# Refining a minibinder against a luciferase domain-containing protein

The binder covers a surface of loops and strands on a luciferase domain-containing protein from Ignavibacteria, where exposed hydrophobic side chains lie among histidines and charged residues. All structures and binding effects described here are computed, not measured.

Target sequence: MEKNLVKLIQEKISDQLSLWDDVTIHSHRFGGIEFQLNGKEFGHIHNFGTMDILLGNKLREAIVTEGLAKPHHIFPQTGWISYYFESEADIKNALWLLRFSYLLNSLKQKTITIEQFESRIETLNVSSTIKQIVIRKGS

Starting 67-residue binder: QLDEEETERFMERKFPELFRVVQAYKRTGSPELRQQAIAIAVRAYNAGEGEGESETIMLDYVEYVLQ

Modelled complex:
């Protein structure tokens, strides 16, 4: 991946995420940028053009099986996924993955309610498999 | 943010076996040491019962060296 293209992708994605509630953008350890929700990372983009997101093993399996991302580029047997940029056209899919991670972390941090999470996750049109993993009914 | 030297001291203290393998990889470029480092890192990460700060720093460092 060309360095200028990666920098442009990082800038464009950062411009979008800066609009999201409670998101801050930071240098990633050893290079790249990372996106934090209230001080906790929910994704990072390396200067070599790979985005990494921690989803946990169940969601990693579903996301990879559905072809939305790949196993982590170094640690494929962890709950991390990797998304590879080939062009600016890939920004849309990366934003989808970042929004998915952001909503999951918002729920985990309790900055949104379960009802808000369920309403907002509908905008991502997740598969029934993913919905079953992330949405619980009845308690 | 920890700089590389601080992270290496952390790695030597908290993950000494992994640190030795990673340092040997840095010296040699050995594909076998690369794979050994990955295997140890994944086992240590998964054994940590989640996404602890120490395990996250460890994965970031190993990824940085192996990239």
């Amino acid at each position: 991946m060309e360095k200028n293209l990666v920098k442009l992708i990082q800038e464009k994605i950062s411009d979008q995420l800066s609009l999201w509630d409670d998101v801050t953008i930071h240098s990633h350890r050893f290079g790249g940028i990372e996106f934090q929700l209230n001080g906790k990372e929910f994704g990072h983009i390396h200067n070599f053009g790979t985005m990494d997101i921690l989803l946990g093993n169940k969601l990693r399996e579903a996301i990879v099986t559905e072809g939305l991302a790949k196993p982590h580029h170094i640690f494929p047997q962890t709950g991390w996924i990797s998304y590879y940029f080939e062009s600016e056209a890939d920004i849309k899919n990366a934003l989808w993955l970042l929004r998915f991670s952001y909503l999951l972390n918002s729920l985990k941090q309790k900055t949104i309610t379960i009802e808000q999470f369920e309403s907002r996750i509908e905008t991502l049109n997740v598969s029934s498999t993913i919905k079953q993993i992330v949405i619980r009914k009845g308690s | 943010q920890l700089d590389e030297e601080e992270t290496e001291r952390f790695m030597e203290r908290k993950f000494p076996e992994l640190f030795r393998v990673v340092q040997a990889y840095k010296r040699t470029g050995s594909p076998e040491l690369r794979q050994q480092a990955i295997a140890i890192a994944v086992r240590a990460y998964n054994a940590g019962e989640g996404e602890g700060e120490s395990e996250t720093i460890m994965l970031d460092y190993v990824e940085y060296v192996l990239q």

Binder helices 3 and 4 cover the target loop bearing I74 and F75, while helices 1 and 4 meet target F30. Each round makes replacements in the parent sequence, the best design so far.

## Round 1: E4A

With E4A, the design likely ranks alongside the parent sequence as a binder. In helix 1, E4 only grazes target F30, and alanine makes no lasting contact. Binder E51 also loses its salt bridge to target K108, at no apparent cost. The replacement is not kept.

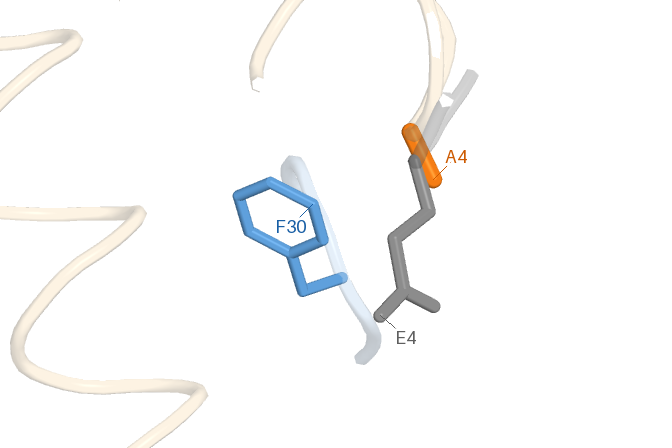
E4A beside target F30, with the old side chain gray, the new one orange and target residues blue. Each close-up shows one of several predicted models, with close polar atoms joined by dashes; only those that persist from model to model count as bonds in the text.

## Round 2: I38A, L59I, V62Y

Carrying I38A, L59I and V62Y, the binder is predicted to attach far less firmly, and the parent sequence stands. The original side chains cover target I74 and F75. Reshaping all three may spoil that hydrophobic fit, but the new complex cannot be modelled reliably.

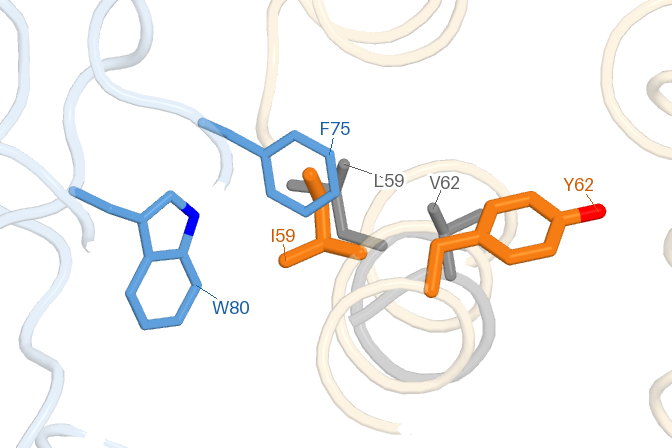
L59I and V62Y near target F75 and W80.

## Round 3: Q1I, E4Q, T56V

With Q1I, E4Q and T56V, the binder is expected to bind less tightly, so none is kept. Binder positions 1 and 56 lose faint contacts around target R29, while Q4 still brushes target F30. Such small changes leave the decline unexplained.

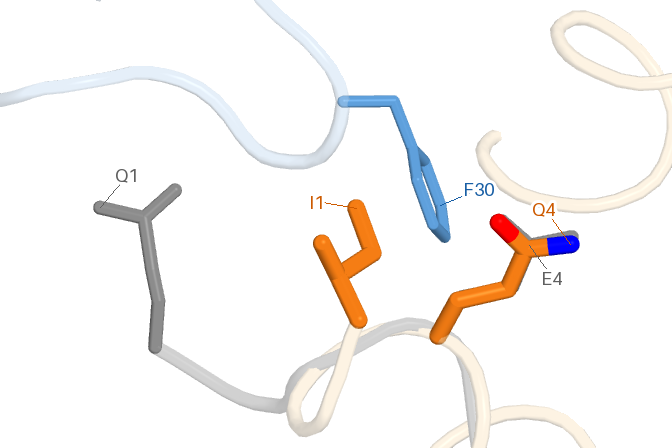
Q1I and E4Q near target F30, with the old binder overlaid on the new pose.

## Round 4: L2M, Y45I, Y64H

With L2M, Y45I and Y64H, the binder likely ranks above the parent sequence and takes its place. In helix 3, position 45 gives up a hydrogen bond to target W80 and settles against target F75 and T78. Binder A41 now reaches target F75, and binder L59 reaches target W80. The new H64 still meets target F30, and M2 makes no lasting contact. Closer hydrophobic packing may explain the gain, though no replacement is tested alone.

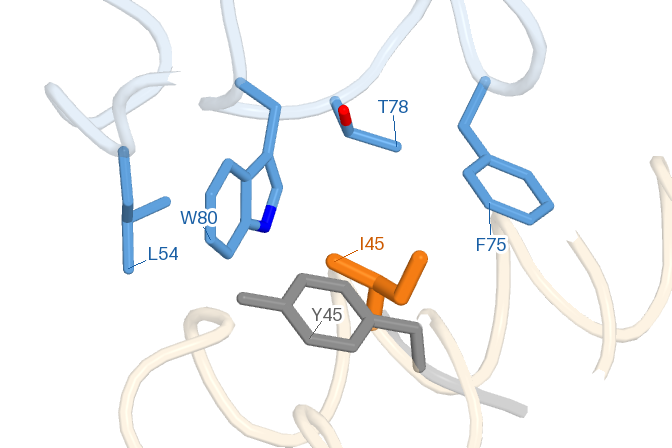
Y45I among target L54, F75, T78 and W80.

## Round 5: T56R

Carrying T56R, the binder is predicted to attach more firmly, and the replacement is kept. Threonine in helix 4 scarcely reaches the target. The longer arginine forms a salt bridge with target E41 and lies against target W80, so both charge and reach probably help. Binder E53 also pairs with target R29, and binder N46 meets target T78.

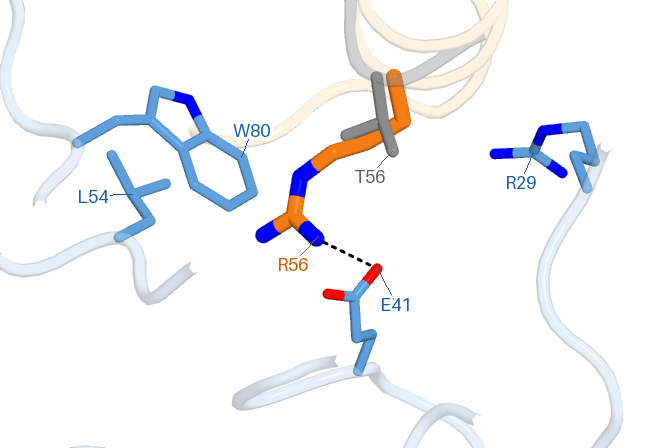
T56R among target R29, E41, L54 and W80.

## Round 6: T7M, H64L, Q67I

With T7M, H64L and Q67I, the binder is expected to bind far less tightly, and all are discarded. M7 and L64 still touch target F30, and I67 touches target F48 and I74. However, binder E4 and Y61 lose hold of target F30, suggesting that the more hydrophobic side chains disturb the arrangement around that ring.

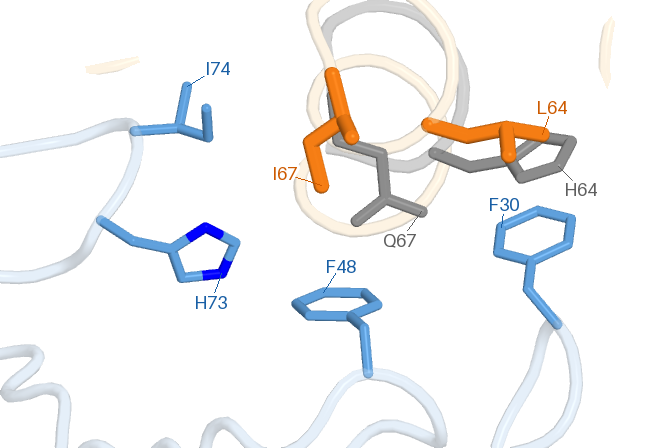
Q67I and H64L near target F30, F48, H73 and I74.

## Round 7: E4V, V42L, L59F

With E4V, V42L and L59F, the binder likely ranks far below the parent sequence, which stands. V4 stays against target F30, and F59 adds target H72. In helix 3, however, position 42 loses target T78, I45 loses target F75, and N46 loses hydrogen bonds to target N57 and Q77. The larger leucine may displace this helix.

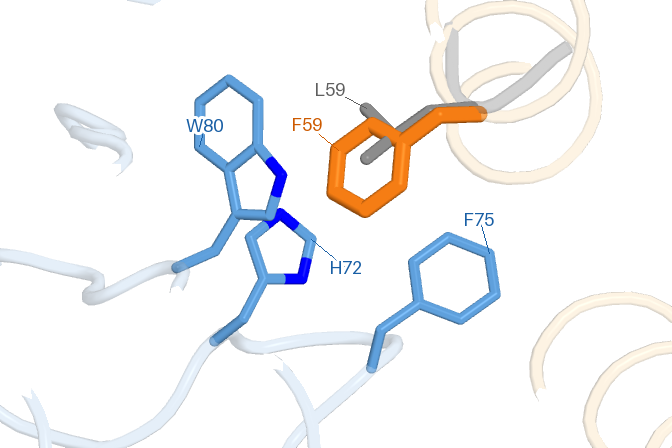
L59F beside target H72, F75 and W80.

## Round 8: E4L, R56E, Q67D

Carrying E4L, R56E and Q67D, the binder is predicted to attach less firmly, so none is kept. Charge reversal at binder position 56 turns the salt bridge with target E41 into a probable repulsion. D67 only skims target F48, while L4 maintains contact with target F30.

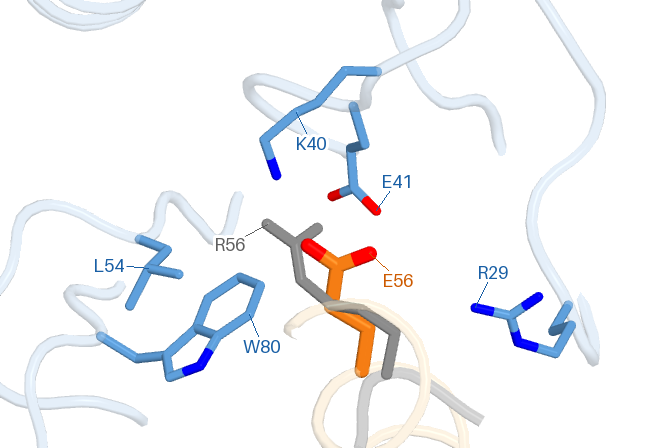
R56E among target R29, K40, E41 and W80.

## Round 9: R34D, E51Q, H64R

With R34D, E51Q and H64R, the binder is expected to bind far less tightly, and the set is dropped. Binder loop residue E51 pairs with target K40 and K108, whereas neutral glutamine offers only a hydrogen bond to the latter. That lost attraction plausibly matters, since binder R34 had little contact and R64 still meets target F30.

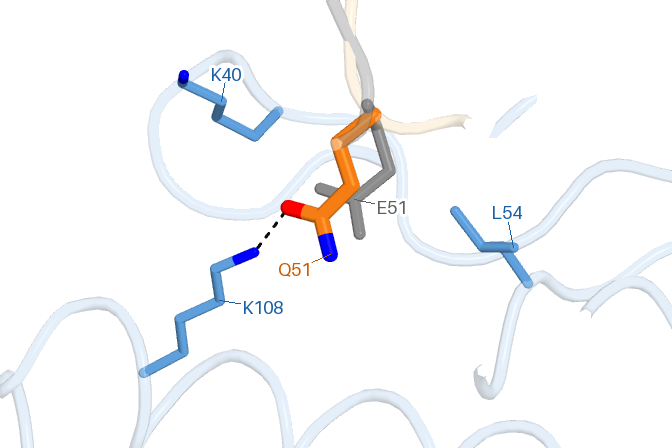
E51Q near target K40, L54 and K108.

## Round 10: L59F

With L59F alone, the binder likely ranks alongside the parent sequence, which stays unchanged. The ring retains target F75 and W80 and adds target H72, while binder L66 takes over from I38 against target I74. The decline in round 7 therefore seems to require E4V, V42L or both.

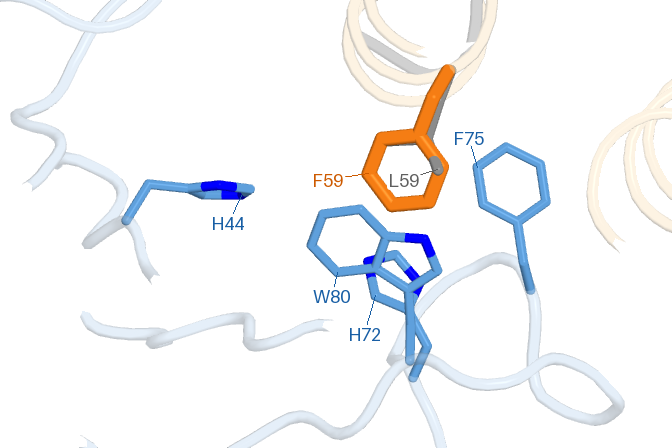
L59F among target H44, H72, F75 and W80.

## Round 11: I38Y, I57E, V62L

Carrying I38Y, I57E and V62L, the binder is predicted to attach far less firmly, and all are discarded. The bulkier Y38 and L62 both meet target F75 and may crowd out binder V42. E57 gains a salt bridge to target R29, but binder E53 and D60 lose theirs, suggesting competition for one partner.

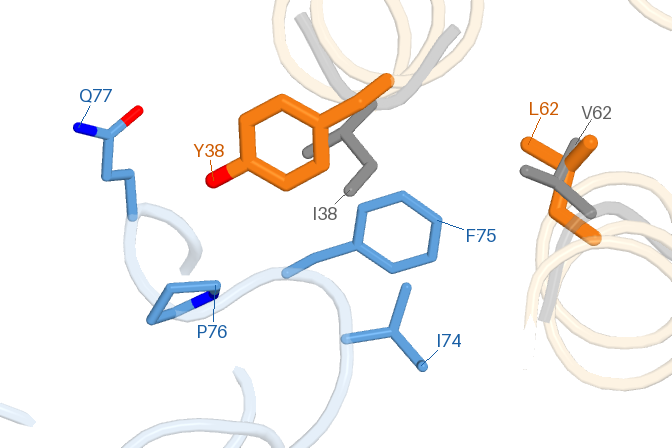
I38Y and V62L near target I74, F75, P76 and Q77.

## Round 12: E32A

With E32A, the binder is expected to bind about as tightly. Neither side chain at this helix 3 position makes lasting contact with the target, which fits the neutral result. The parent sequence keeps E32.

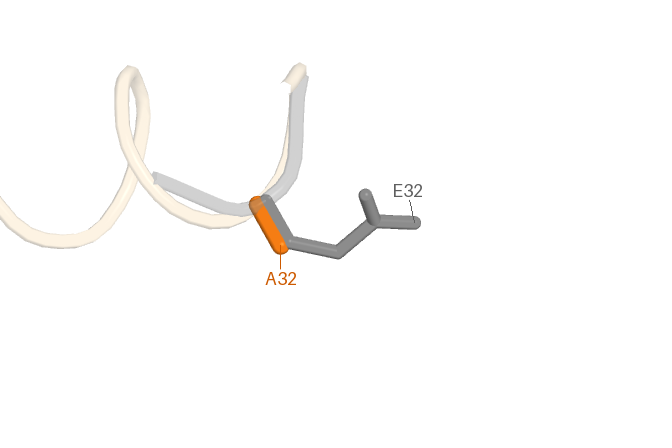
E32A, with no target residue close enough to draw.

## Round 13: I45M, D60S, Y61Q

With I45M, D60S and Y61Q, the binder likely ranks below the parent sequence, which stands. Serine cannot reproduce the salt bridge from binder D60 to target R29, and glutamine only grazes target F30, where tyrosine rested. M45 trades target F75 for W80. Any of these changes could contribute.

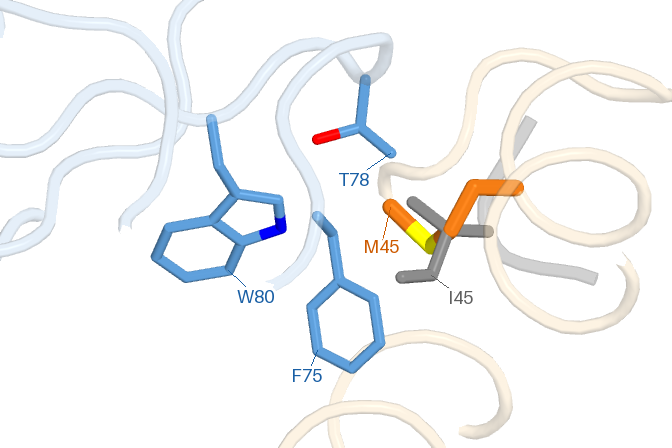
I45M beside target F75, T78 and W80.

## Round 14: E51I, E63I, Q67K

Carrying E51I, E63I and Q67K, the binder is predicted to attach far less firmly, so none is kept. Both isoleucines find hydrophobic contacts, and K67 stays against target F48. These apparently cannot make up for losing E51's salt bridges and E63's hydrogen bonds to target H46, H72 and H73.

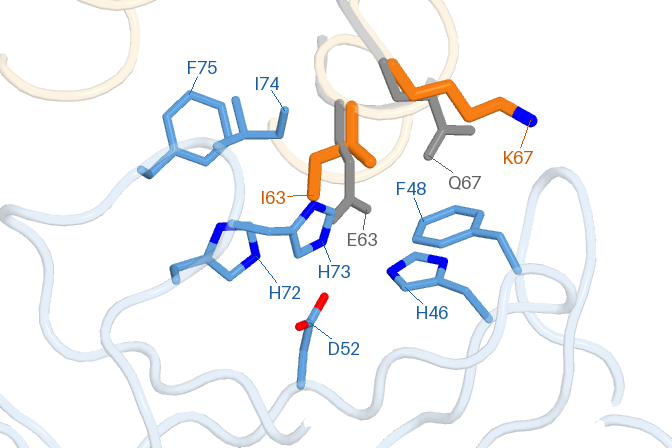
E63I and Q67K near target H46, F48, H72 and H73.

## Round 15: A39D, V42T, L59F

With A39D, V42T and L59F, the binder is expected to bind more tightly and becomes the parent sequence. Position 42 shifts from target F75 and T78 to Q77 and T78, where threonine, valine-sized but polar, may fit better. F59 again reaches target H72, and D39 has no lasting contact. Since L59F alone is neutral, the gain seems to need at least one of its companions.

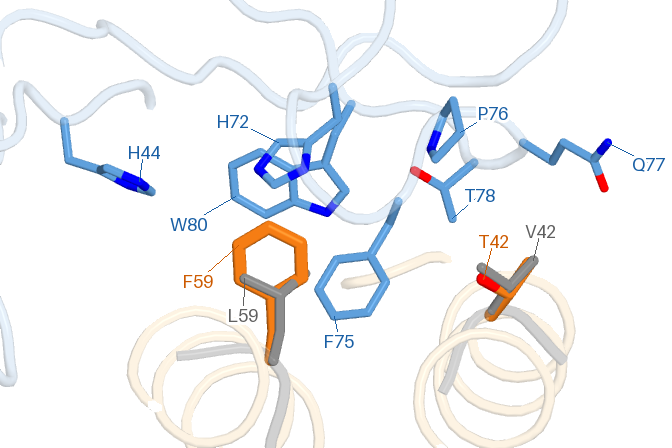
V42T and L59F among target H72, F75, Q77, T78 and W80.

## Round 16: N46F, I57Y, L66A

With N46F, I57Y and L66A, the binder likely ranks far below the parent sequence, which stands. Phenylalanine cannot make binder N46's hydrogen bonds to target N57 and the Q77 backbone, and A66 offers target I74 less surface. These losses probably outweigh Y57's added contact with target F30.

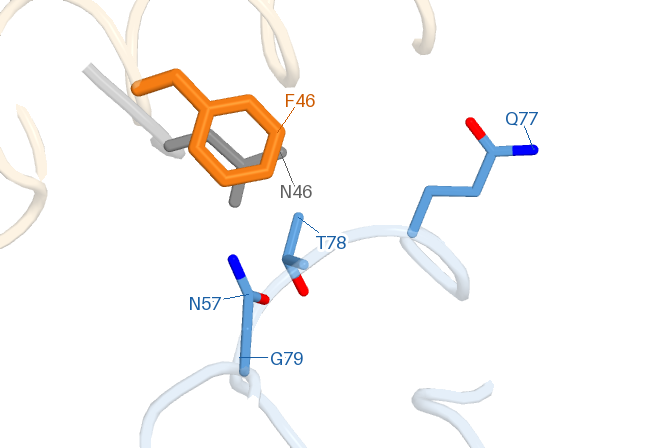
N46F beside target N57, Q77, T78 and G79.

## Round 17: A41V, E63F, L66P

Carrying A41V, E63F and L66P, the binder is predicted to attach far less firmly, and the set is dropped. V41 still meets target F75, but F63 touches the target histidines without hydrogen bonding to them. P66 loses target I74 and, lacking a backbone amide hydrogen, may also fray helix 4.

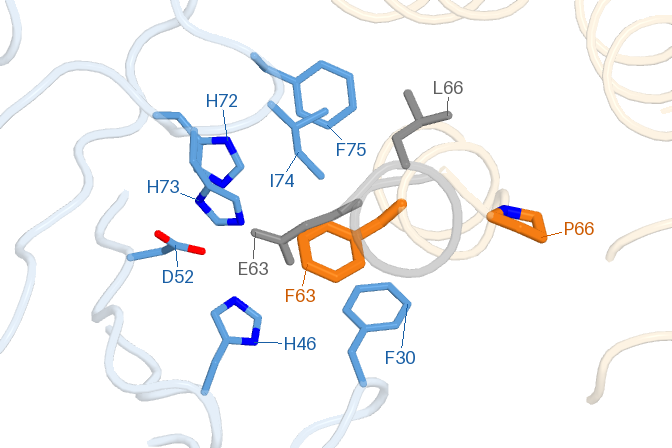
E63F and L66P near target H46, H72, H73 and I74.

## What this target wants from a binder

The best design comes from round 15 and is predicted to bind far better than the start. It carries L2M, A39D, V42T, Y45I, T56R, L59F and Y64H.

Final sequence: QMDEEETERFMERKFPELFRVVQAYKRTGSPELRQQAIDIATRAINAGEGEGESERIMFDYVEHVLQ

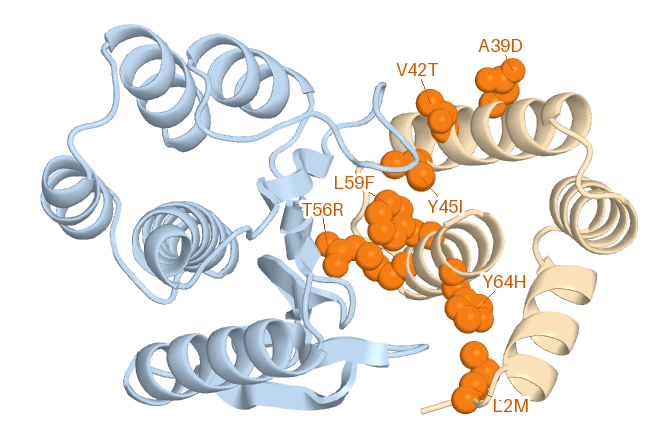
The final complex, with the target pale blue, the binder pale orange and side chains that differ from the start as orange spheres.

The predictions favor a hydrophobic center, with binder A41, I45, V62 and leucine or phenylalanine at 59 surrounding target F75, and binder L66 covering target I74. Binder E4, T7, Y61 and H64 form a second patch, polar and aromatic, around target F30.

Around these patches, they favor matched polar partners. Binder position 56 suits a long, positive side chain facing target E41. Acidic side chains suit binder position 51, facing target K40 and K108, and positions 53 and 60, facing target R29. Binder E63 supplies hydrogen bonds to the target histidines, while compact, polar T42 and N46 meet the region around target Q77.

The predictions disfavor a negative charge at binder position 56, loss of charge at 51, hydrophobic replacements at 46 or 63, and added bulk at 38, 42 or 62. Each of these warnings comes from combined replacements, so the contribution of any single position remains an inference.